How does an antibody grip a surface where opposite charges sit side by side, next to patches of hydrocarbon? That is the problem posed by this largely helical site on a helix-turn-helix transcriptional regulator from Methylobacterium. A side chain that attracts one target residue may repel its neighbor, and any polar group that gets covered must give up some of its water.

The target sequence: MDIELAARQLEALGNPTRLKVYRALAGAGREGLPVGELQRRVGIPASTLSHHLRRLIETGLAVQERQATTLLSRAVQPAMRSLVAFLAEGCGVD

The starting antibody Fv: VH: QVQLQQSGADLVRPGASVKLSCTASGFTITDYPMHWVKQRPEQGLEWIGRIDPKNGNTKYAPKFQDKATLTADTSSNTAYLQLSSLTSEDTAVYYCGRGFKLDSWGQGTTLTVSS VL: DIVMTQSQKLMSTSVGDRVSITCKASQIIIAMVAWYQQKPGQSPKPLIYLIDERQTGVPDRFTGSGSGTDFTLTINNVQSDDLADYFCLQNEDSPATFGAGTKLELK

Predicted starting complex, target first:
């Protein structure tokens, strides 16, 4: 994993609200969550949620896709595995 | 609308240097590492390197380490690829791309090194 | 360097077929595999990133799959607009490396 990407992913996760967003998405699995359900779970305004999701999406930790009239968000598990593997091997955390 | 606009085609002599530009619109380049890719018809796509404009840190493929220099100007939202000591092997199309996804590509710049 | 091998340089198909384009890595790749489509005179068009995530605007008949060293781009219900070159990319380990490409043509 490129260290610059890893640093940007850690910066994206280094916010309590974004960490709550990520964990809610990860807990929902491949089905993901509609934006309204995610908003309710995290307890933040829609515009605030949109900004946090964008930060996660830019680094590849989350994706958002429209299915008909529904906007679904989900965590990208392989991206998190790559980050965890990088940290464990390169940073002496094993 | 995310777009990467590259500088126009260039014809240069062997031994010269050239600086190619890639100007972003619809996003701020400090939000993404910027990548450069070389394409020749029979050799395919080759990754040159990337720069993170947020901090100026670069990484190069080994074969381009002494050929290419990546810079960025955040005030003009522009990334640059400088190629030195040009030879006929540098004749190619050069692309810039956004982020690790390479989810946006410039239109390409054709460089011709004429002996 | 990780070598990405696309063993088939040319594949012939018919409209409506399902085709699978393979890419084999010389080392294990955890996540950072992408696929691109390129037509003559055009820049590469992103299709897939992170093994199986479709880029925005890519039809769902394009799917990515694989793990370890073996990765596949599958095109279901091939259309004439899909006749192009296809490249895999790994960006897991530096330097990033591309496969040599697979040309898809109509038969």
């Amino acid at each position: 994993m490129d260290i610059e990407l890893a640093a940007r992913q850690l910066e994206a996760l280094g916010n309590p609200t974004r960490l709550k967003v990520y964990r809610a998405l990860a807990g929902a699995g491949r089905e993901g969550l509609p934006v309204g359900e995610l908003q309710r779970r995290v307890g933040i305004p829609a515009s605030t949620l949109s900004h946090h999701l964008r930060r996660l999406i830019e680094t590849g930790l989350a994706v958002q896709e429209r299915q008909a009239t529904t906007l679904l968000s989900r965590a990208v598990q392989p991206a998190m595995r790559s980050l965890v593997a990088f940290l464990a091997e390169g940073c002496g955390v094993d | 609308q995310v777009q990467l606009q590259q500088s126009g085609a260039d014809l240069v002599r062997p031994g010269a240097s050239v600086k190619l530009s890639c100007t972003a619109s619809g996003f701020t380049i400090t939000d993404y590492p910027m990548h450069w890719v070389k394409q020749r018809p029979e050799q395919g796509l080759e990754w040159i390197g990337r720069i993170d404009p947020k901090n100026g840190n670069t990484k190069y493929a080994p074969k381009f380490q002494d050929k290419a220099t990546l810079t960025a100007d955040t005030s003009s939202n522009t990334a640059y690829l400088q190629l030195s000591s040009l030879t006929s092997e540098d004749t190619a199309v050069y692309y810039c791309g956004r982020g690790f996804k390479l989810d946006s590509w410039g239109q390409g710049t054709t460089l011709t090194v004429s002996s | 360097d990780i070598v990405m091998t696309q063993s088939q340089k040319l594949m012939s198909t018919s409209v409506g077929d399902r085709v699978s384009i393979t890419c084999k890595a010389s080392q294990i790749i955890i996540a950072m595999v992408a696929w691109y489509q390129q037509k003559p005179g055009q820049s590469p068009k992103p299709l897939i990133y992170l093994i199986d995530e479709r880029q925005t605007g890519v039809p769902d008949r394009f799917t990515g799959s694989g793990s370890g060293t073996d990765f596949t781009l599958t095109i279901n219900n091939v259309q004439s607009d899909d006749l192009a070159d296809y490249f895999c990319l790994q960006n897991e380990d530096s330097p990033a490396t591309f496969g040599a490409g697979t040309k898809l043509e109509l038969k």

Residues are numbered sequentially along each chain, not by an antibody scheme. Every structure and binding outcome here is computed, not measured. Each step mutates the parent sequence, meaning the best design so far.

## Step 1: Heavy-chain 57

What does heavy-chain Asn57Ile do in CDR-H2? Computed binding goes down sharply, and the parent sequence stays. The asparagine donates a hydrogen bond to target Glu4, which an isoleucine side chain cannot do. Leaving that carboxylate beside hydrocarbon may be the cost, but the mutant yields no reliable model of the complex to confirm it.

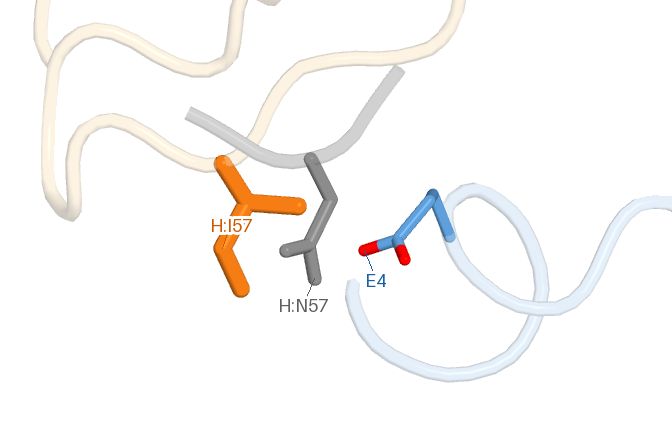
Heavy-chain Asn57Ile beside target Glu4, with the old side chain in gray, the new one in orange and the target in blue. Each close-up shows one of several predicted models, with close polar atoms joined by dashes; only those that persist from model to model count as bonds in the text.

## Step 2: Heavy-chain 100

Can one hydrophobic residue stand in for another, as in heavy-chain Phe100Ile? The mutant ranks far worse and is dropped. From CDR-H3, the phenylalanine rests against target Leu5, Thr59 and Gly60. The isoleucine version cannot be placed with confidence, but a short, branched side chain plausibly fails to cover what a flat ring covers.

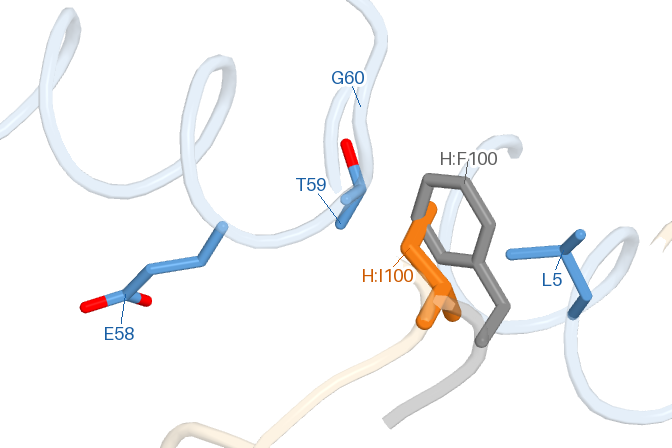
Heavy-chain Phe100Ile with target Leu5, Glu58, Thr59 and Gly60.

## Step 3: Light-chain 50

How does CDR-L2 take light-chain Leu50Pro? The mutation is predicted to be severely damaging and is not kept. The leucine lies against target Gly60 and Ala79, small residues that allow a close approach. Proline has less reach and constrains the backbone. Either could matter, and the modelled complex is too uncertain to tell which.

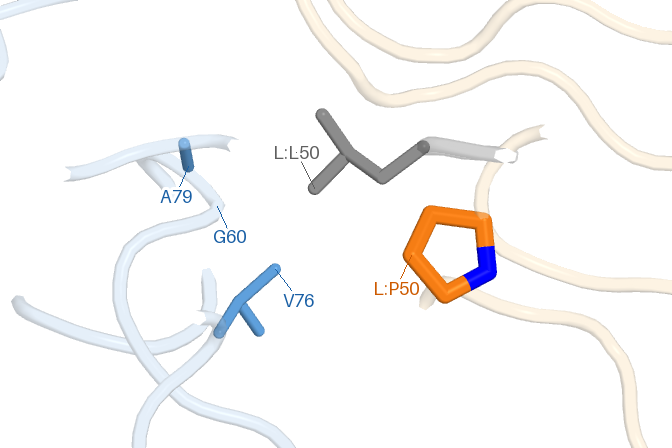
Light-chain Leu50Pro with target Gly60, Val76 and Ala79.

## Step 4: Light-chain 92

What follows when light-chain Glu92Gln removes a charge from CDR-L3? Predicted affinity rises, and this becomes the parent sequence. Both residues make a backbone-to-backbone hydrogen bond with target Met1 and a hydrogen bond to target Ser82. Elsewhere, light-chain Met32 gains contact with target Met1, while light-chain Leu50 loses target Gly60. Since the bonds at position 92 persist, one reading is that a neutral amide does the same job at a lower cost in shedding water.

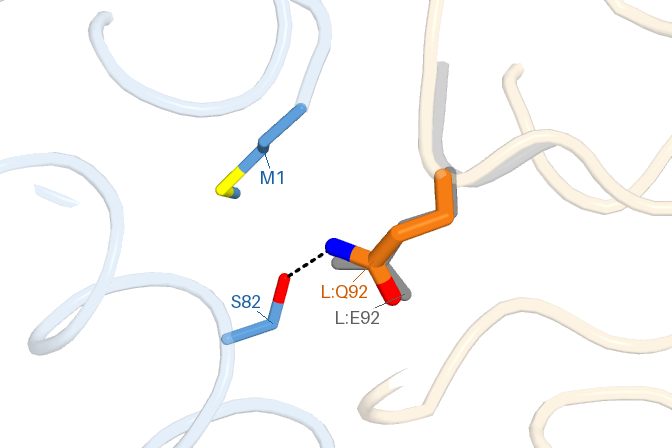
Light-chain Glu92Gln with target Met1 and Ser82.

## Step 5: Heavy-chain 100

Leucine branches farther from the backbone than isoleucine, so how does heavy-chain Phe100Leu fare? It is strongly disfavored by the calculation, and phenylalanine stays. No dependable arrangement emerges to replace the ring's packing against target Leu5, Thr59 and Gly60. Hydrophobicity alone seems insufficient here.

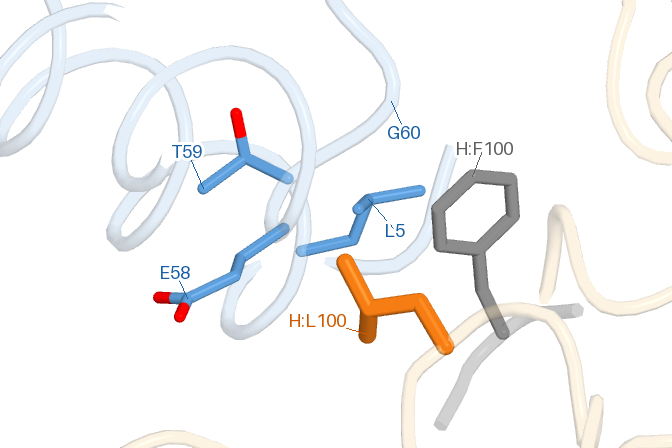
Heavy-chain Phe100Leu with target Leu5, Glu58, Thr59 and Gly60.

## Step 6: Light-chain 53

What about removing a charge from CDR-L2, with light-chain Glu53Leu? Predicted affinity falls steeply, so the glutamate remains. It forms a salt bridge with target Arg74 and leans on target Val76. Leucine could in principle suit the valine, but it offers the arginine no counter-charge. That is the likely loss, although the mutant's position on the target is unresolved.

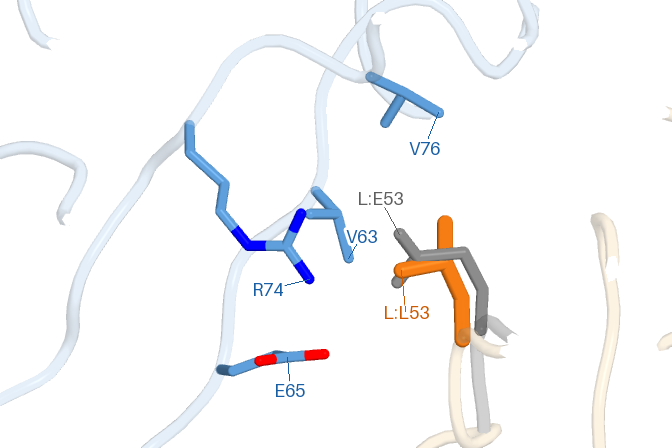
Light-chain Glu53Leu with target Val63, Glu65, Arg74 and Val76.

## Step 7: Heavy-chain 100

What if the ring stays and gains a hydroxyl, through heavy-chain Phe100Tyr? This too ranks far worse and is set aside, with no trustworthy structure to inspect. The spot beside target Leu5, Thr59 and Gly60 may lack room or a partner for the hydroxyl. Together, the substitutions here suggest a need for both the shape and the nonpolar edge of phenylalanine.

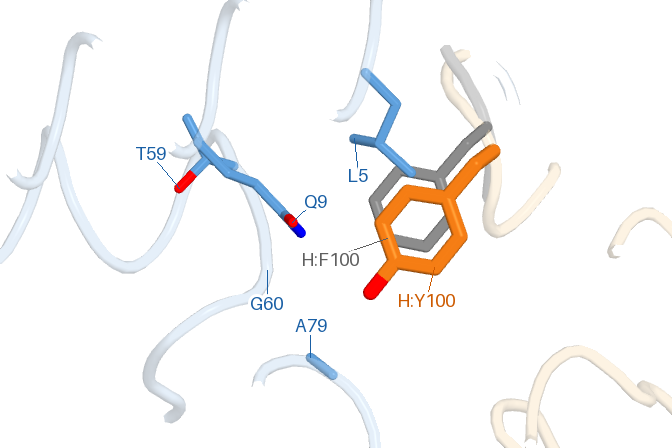
Heavy-chain Phe100Tyr with target Leu5, Gln9, Thr59, Gly60 and Ala79.

## Step 8: Heavy-chain 57

Where does heavy-chain Asn57Ser leave the design? It is predicted to be tolerated, ranking about level, and the parent sequence is unchanged. Serine preserves both the hydrogen bond and the close contact with target Glu4. Set against isoleucine, this suggests that a small hydrogen-bond donor matters more than the amide itself.

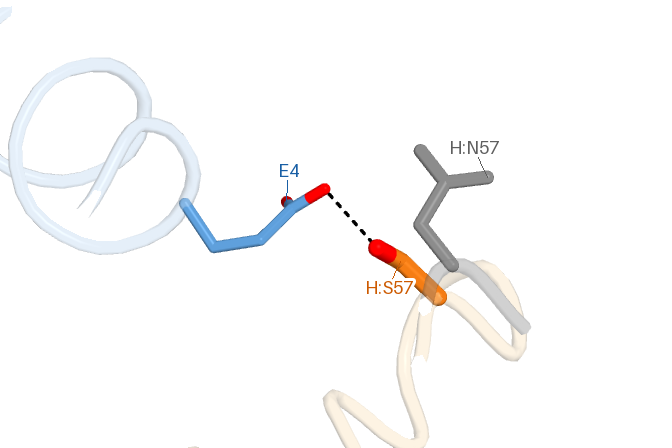
Heavy-chain Asn57Ser beside target Glu4.

## Step 9: Heavy-chain 32 and light-chain 53

How does the pair heavy-chain Tyr32His/light-chain Glu53Trp perform? Computed binding goes down a long way, and neither is kept. In CDR-H1, histidine settles against target Glu58, which the tyrosine only grazes. Tryptophan spreads over target Val63, Arg74 and Val76 but forfeits the salt bridge to that arginine, and heavy-chain Lys54 now sits near the like charge of target Arg8. The lost bridge would fit step 6, though the two mutations' effects cannot be separated.

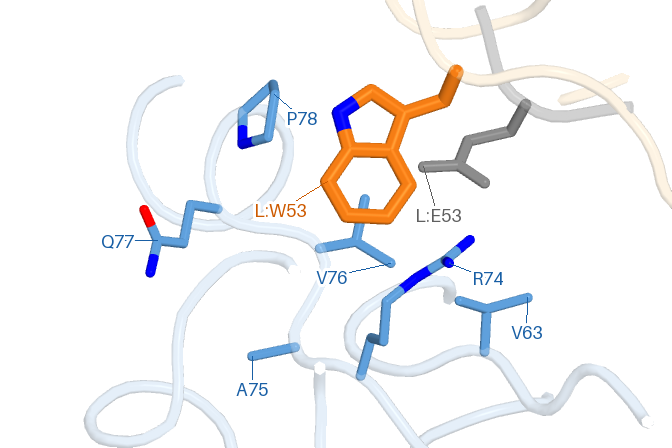
Light-chain Glu53Trp with target Val63, Arg74, Val76 and neighboring residues.

## Step 10: Heavy-chain 52

What comes of exchanging an acid for a ring in CDR-H2, with heavy-chain Asp52Tyr? The design ranks worse, and aspartate stays. The aspartate lies near the like charge of target Glu4 but forms a salt bridge with target Arg8. Tyrosine touches both and hydrogen-bonds to the backbone of target Leu5. Other contacts shift in both directions: light-chain Asp93 gains a bond to the backbone of target Met1, for instance, while heavy-chain Pro33 loses target Arg8. The salt bridge appears to be worth more than relief from the repulsion.

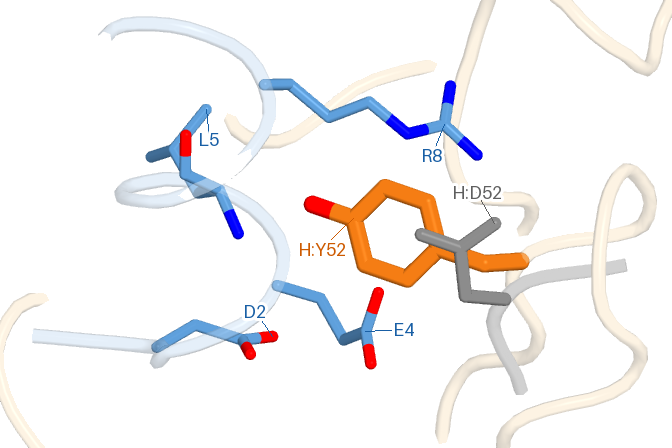
Heavy-chain Asp52Tyr with target Asp2, Glu4, Leu5 and Arg8.

## Step 11: Heavy-chain 52

And a larger ring, as in heavy-chain Asp52Trp? It is predicted to be highly damaging and is discarded. Tryptophan likewise cannot form the salt bridge with target Arg8, and its bulk may add crowding. No credible bound structure is available to check this.

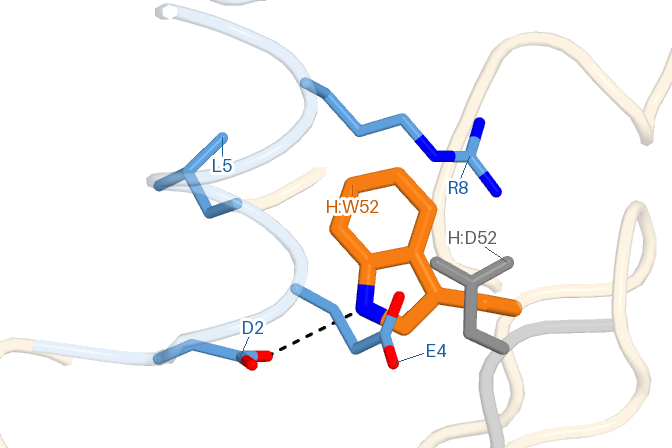
Heavy-chain Asp52Trp with target Asp2, Glu4, Leu5 and Arg8.

## Step 12: Heavy-chain 30

How does CDR-H1 respond to heavy-chain Thr30Tyr? Predicted affinity holds about steady, and the parent sequence stands. Either residue hydrogen-bonds to target Arg8 through its own backbone, which probably explains why so different a side chain has so little effect.

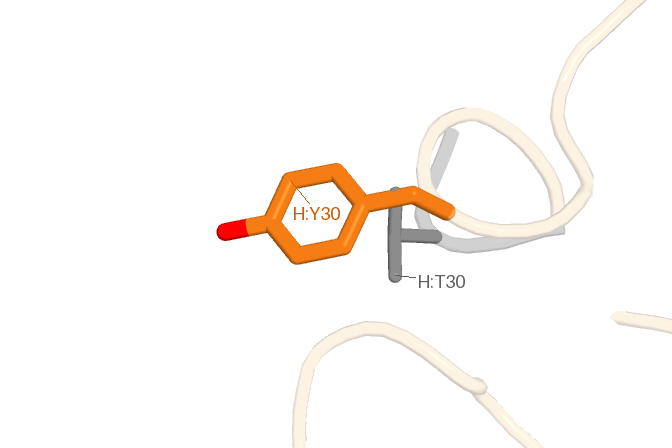
Heavy-chain Thr30Tyr, with no target residue near enough to be drawn.

## Step 13: Heavy-chain 55

What does heavy-chain Asn55Tyr bring to CDR-H2? Computed binding is essentially unchanged, and the mutation is not carried forward. A hydrogen bond to target Glu4 gives way to simple packing. Among other shifts, heavy-chain Arg50 and Lys59 gain salt bridges with target Glu4 and Asp2 respectively, while heavy-chain Pro33 loses target Arg8. Gains and losses may roughly cancel.

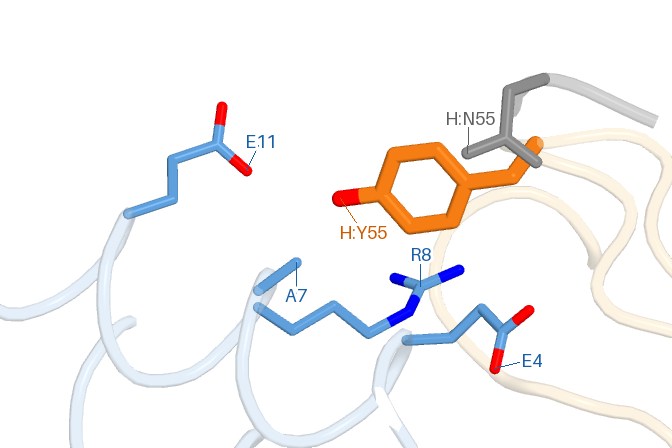
Heavy-chain Asn55Tyr with target Glu4, Ala7, Arg8 and Glu11.

## Step 14: Light-chain 52

What is the effect of one extra methylene in CDR-L2, from light-chain Asp52Glu? It is predicted to be advantageous and enters the parent sequence. Both acids merely brush target Arg30, although light-chain Leu50 regains target Gly60. Longer reach toward the positive charge might help, but the contacts at this step do not establish a cause.

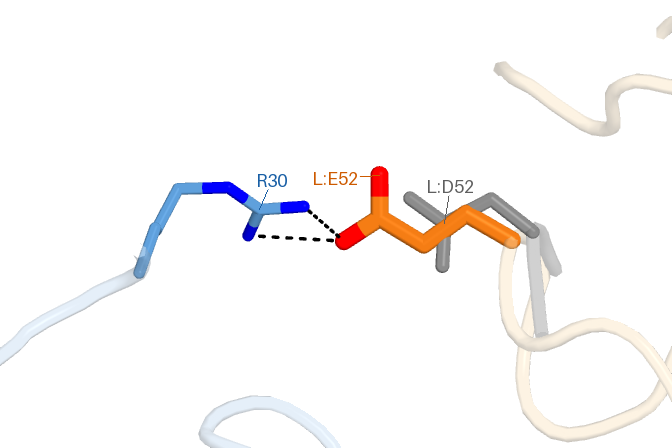
Light-chain Asp52Glu near target Arg30.

## Step 15: Heavy-chain 30 and light-chain 52

How does heavy-chain Thr30Glu/light-chain Glu52Trp compare? Predicted affinity falls, and the pair is dropped. Heavy-chain position 30 keeps its backbone bond to target Arg8, while the tryptophan meets target Pro78 and leaves no charge to attract target Arg30. Heavy-chain Phe100 loses target Thr59, heavy-chain Lys101 loses its bond to the backbone of target Ile57, and light-chain Ile30 loses target Ser82. This suggests a wider loosening, attributable to neither mutation alone.

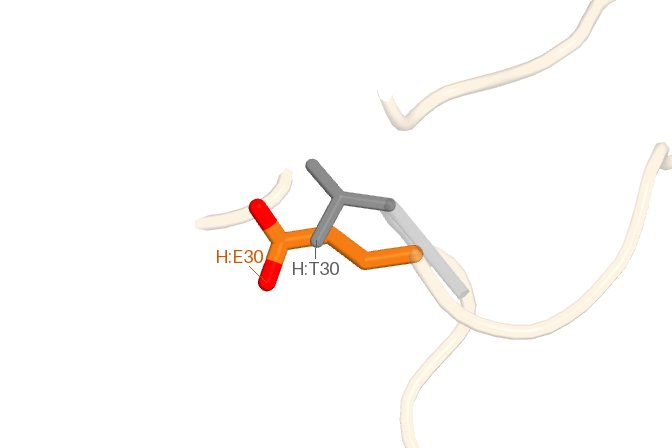
Heavy-chain Thr30Glu, with no target residue close enough to show.

## Step 16: Heavy-chain 54 and light-chain 49

What do two conservative changes, heavy-chain Lys54Arg/light-chain Tyr49Phe, add up to? They are favored by the calculation, and both join the parent sequence. In CDR-H2, arginine keeps the salt bridge with target Glu11 and also lies against target Arg8 despite their like charges, as flat guanidinium groups can. In the framework, phenylalanine presses on target Val63, which tyrosine hardly reaches. Either added contact could be responsible.

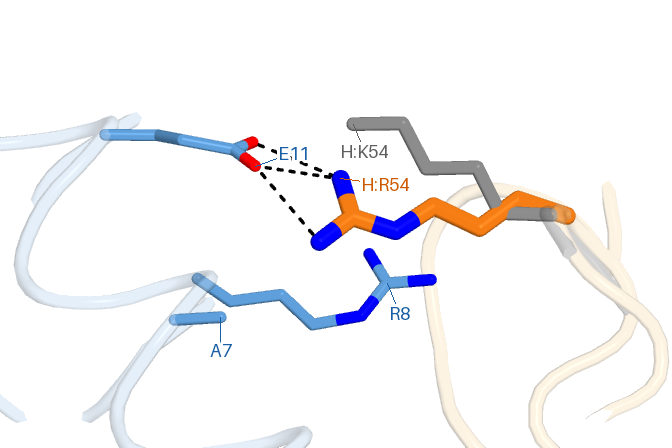
Heavy-chain Lys54Arg with target Ala7, Arg8 and Glu11.

## Step 17: Heavy-chain 57

Does a positive charge suit this position, as in heavy-chain Asn57Lys? The mutant ranks worse, so asparagine remains. Lysine touches target Glu4 but neither keeps the hydrogen bond nor forms a salt bridge, and heavy-chain Asp52 loses its packing there. Opposite charge apparently cannot replace a short, well-placed donor.

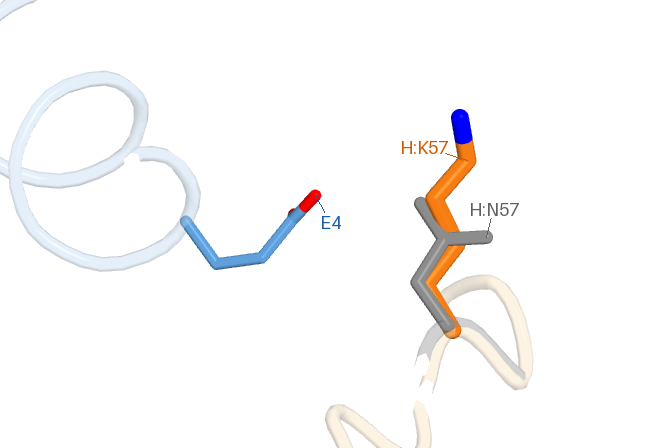
Heavy-chain Asn57Lys beside target Glu4.

## Step 18: Heavy-chain 30 and 52

What happens when heavy-chain Thr30Glu/Asp52Gln moves a negative charge from one loop to another? Computed binding goes down heavily, and the parent sequence is retained. Target Arg8 loses its salt bridge to heavy-chain position 52, its backbone partner at heavy-chain position 30 and its contact with heavy-chain Pro33. Light-chain Met32 also parts from target Met1. The result fits the other replacements of this aspartate, but Thr30Glu is never tested alone and may contribute.

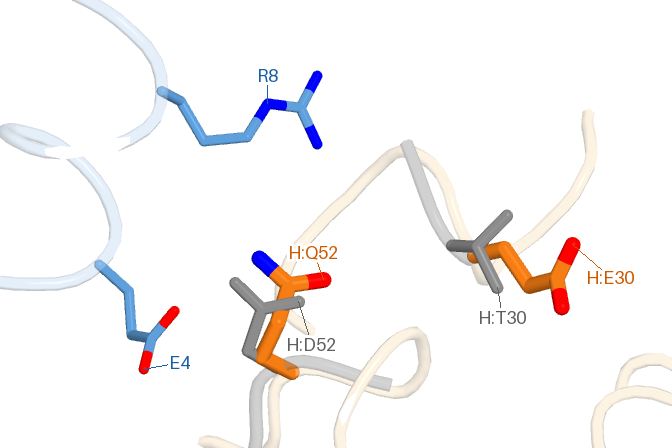
Heavy-chain Thr30Glu/Asp52Gln with target Glu4 and Arg8.

## What this target wants

The best design is the one from step 16, carrying heavy-chain Lys54Arg and light-chain Tyr49Phe/Asp52Glu/Glu92Gln. It ranks far better than the start, and its interface is predicted with confidence.

Its sequence: VH: QVQLQQSGADLVRPGASVKLSCTASGFTITDYPMHWVKQRPEQGLEWIGRIDPRNGNTKYAPKFQDKATLTADTSSNTAYLQLSSLTSEDTAVYYCGRGFKLDSWGQGTTLTVSS VL: DIVMTQSQKLMSTSVGDRVSITCKASQIIIAMVAWYQQKPGQSPKPLIFLIEERQTGVPDRFTGSGSGTDFTLTINNVQSDDLADYFCLQNQDSPATFGAGTKLELK

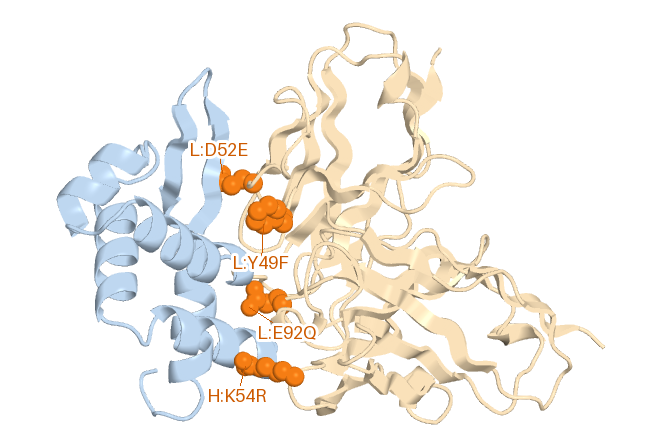
The whole final complex, with the target in pale blue, the binder in pale orange and side chains that differ from the start as orange spheres.

On the heavy chain, the predictions favor charges matched to the target's N-terminal stretch: Arg50 for target Asp2, Asp52 for target Arg8 and a basic residue at 54 for target Glu11. Position 57 does best with a small donor, asparagine or serine, for target Glu4. Against target Leu5, Thr59 and Gly60, heavy-chain Phe100 is strongly preferred to isoleucine, leucine and tyrosine. Heavy-chain positions 30 and 55 have more latitude, each accepting tyrosine.

On the light chain, the predictions favor Glu53 for target Arg74 and Glu52, which forms a salt bridge with target Arg30 in the final model. They also favor neutral Gln92 by target Met1 and Ser82, and nonpolar Leu50 over target Gly60, Val76 and Ala79. Light-chain Phe49 on target Val63 is supported only as part of a pair.

The calculations argue against trading the salt bridges to target Arg8 and Arg74 for hydrophobic bulk, putting proline at light-chain 50, or giving up the hydrogen bond at heavy-chain 57. What they favor at this site are modest changes in length or polarity that leave those interactions in place.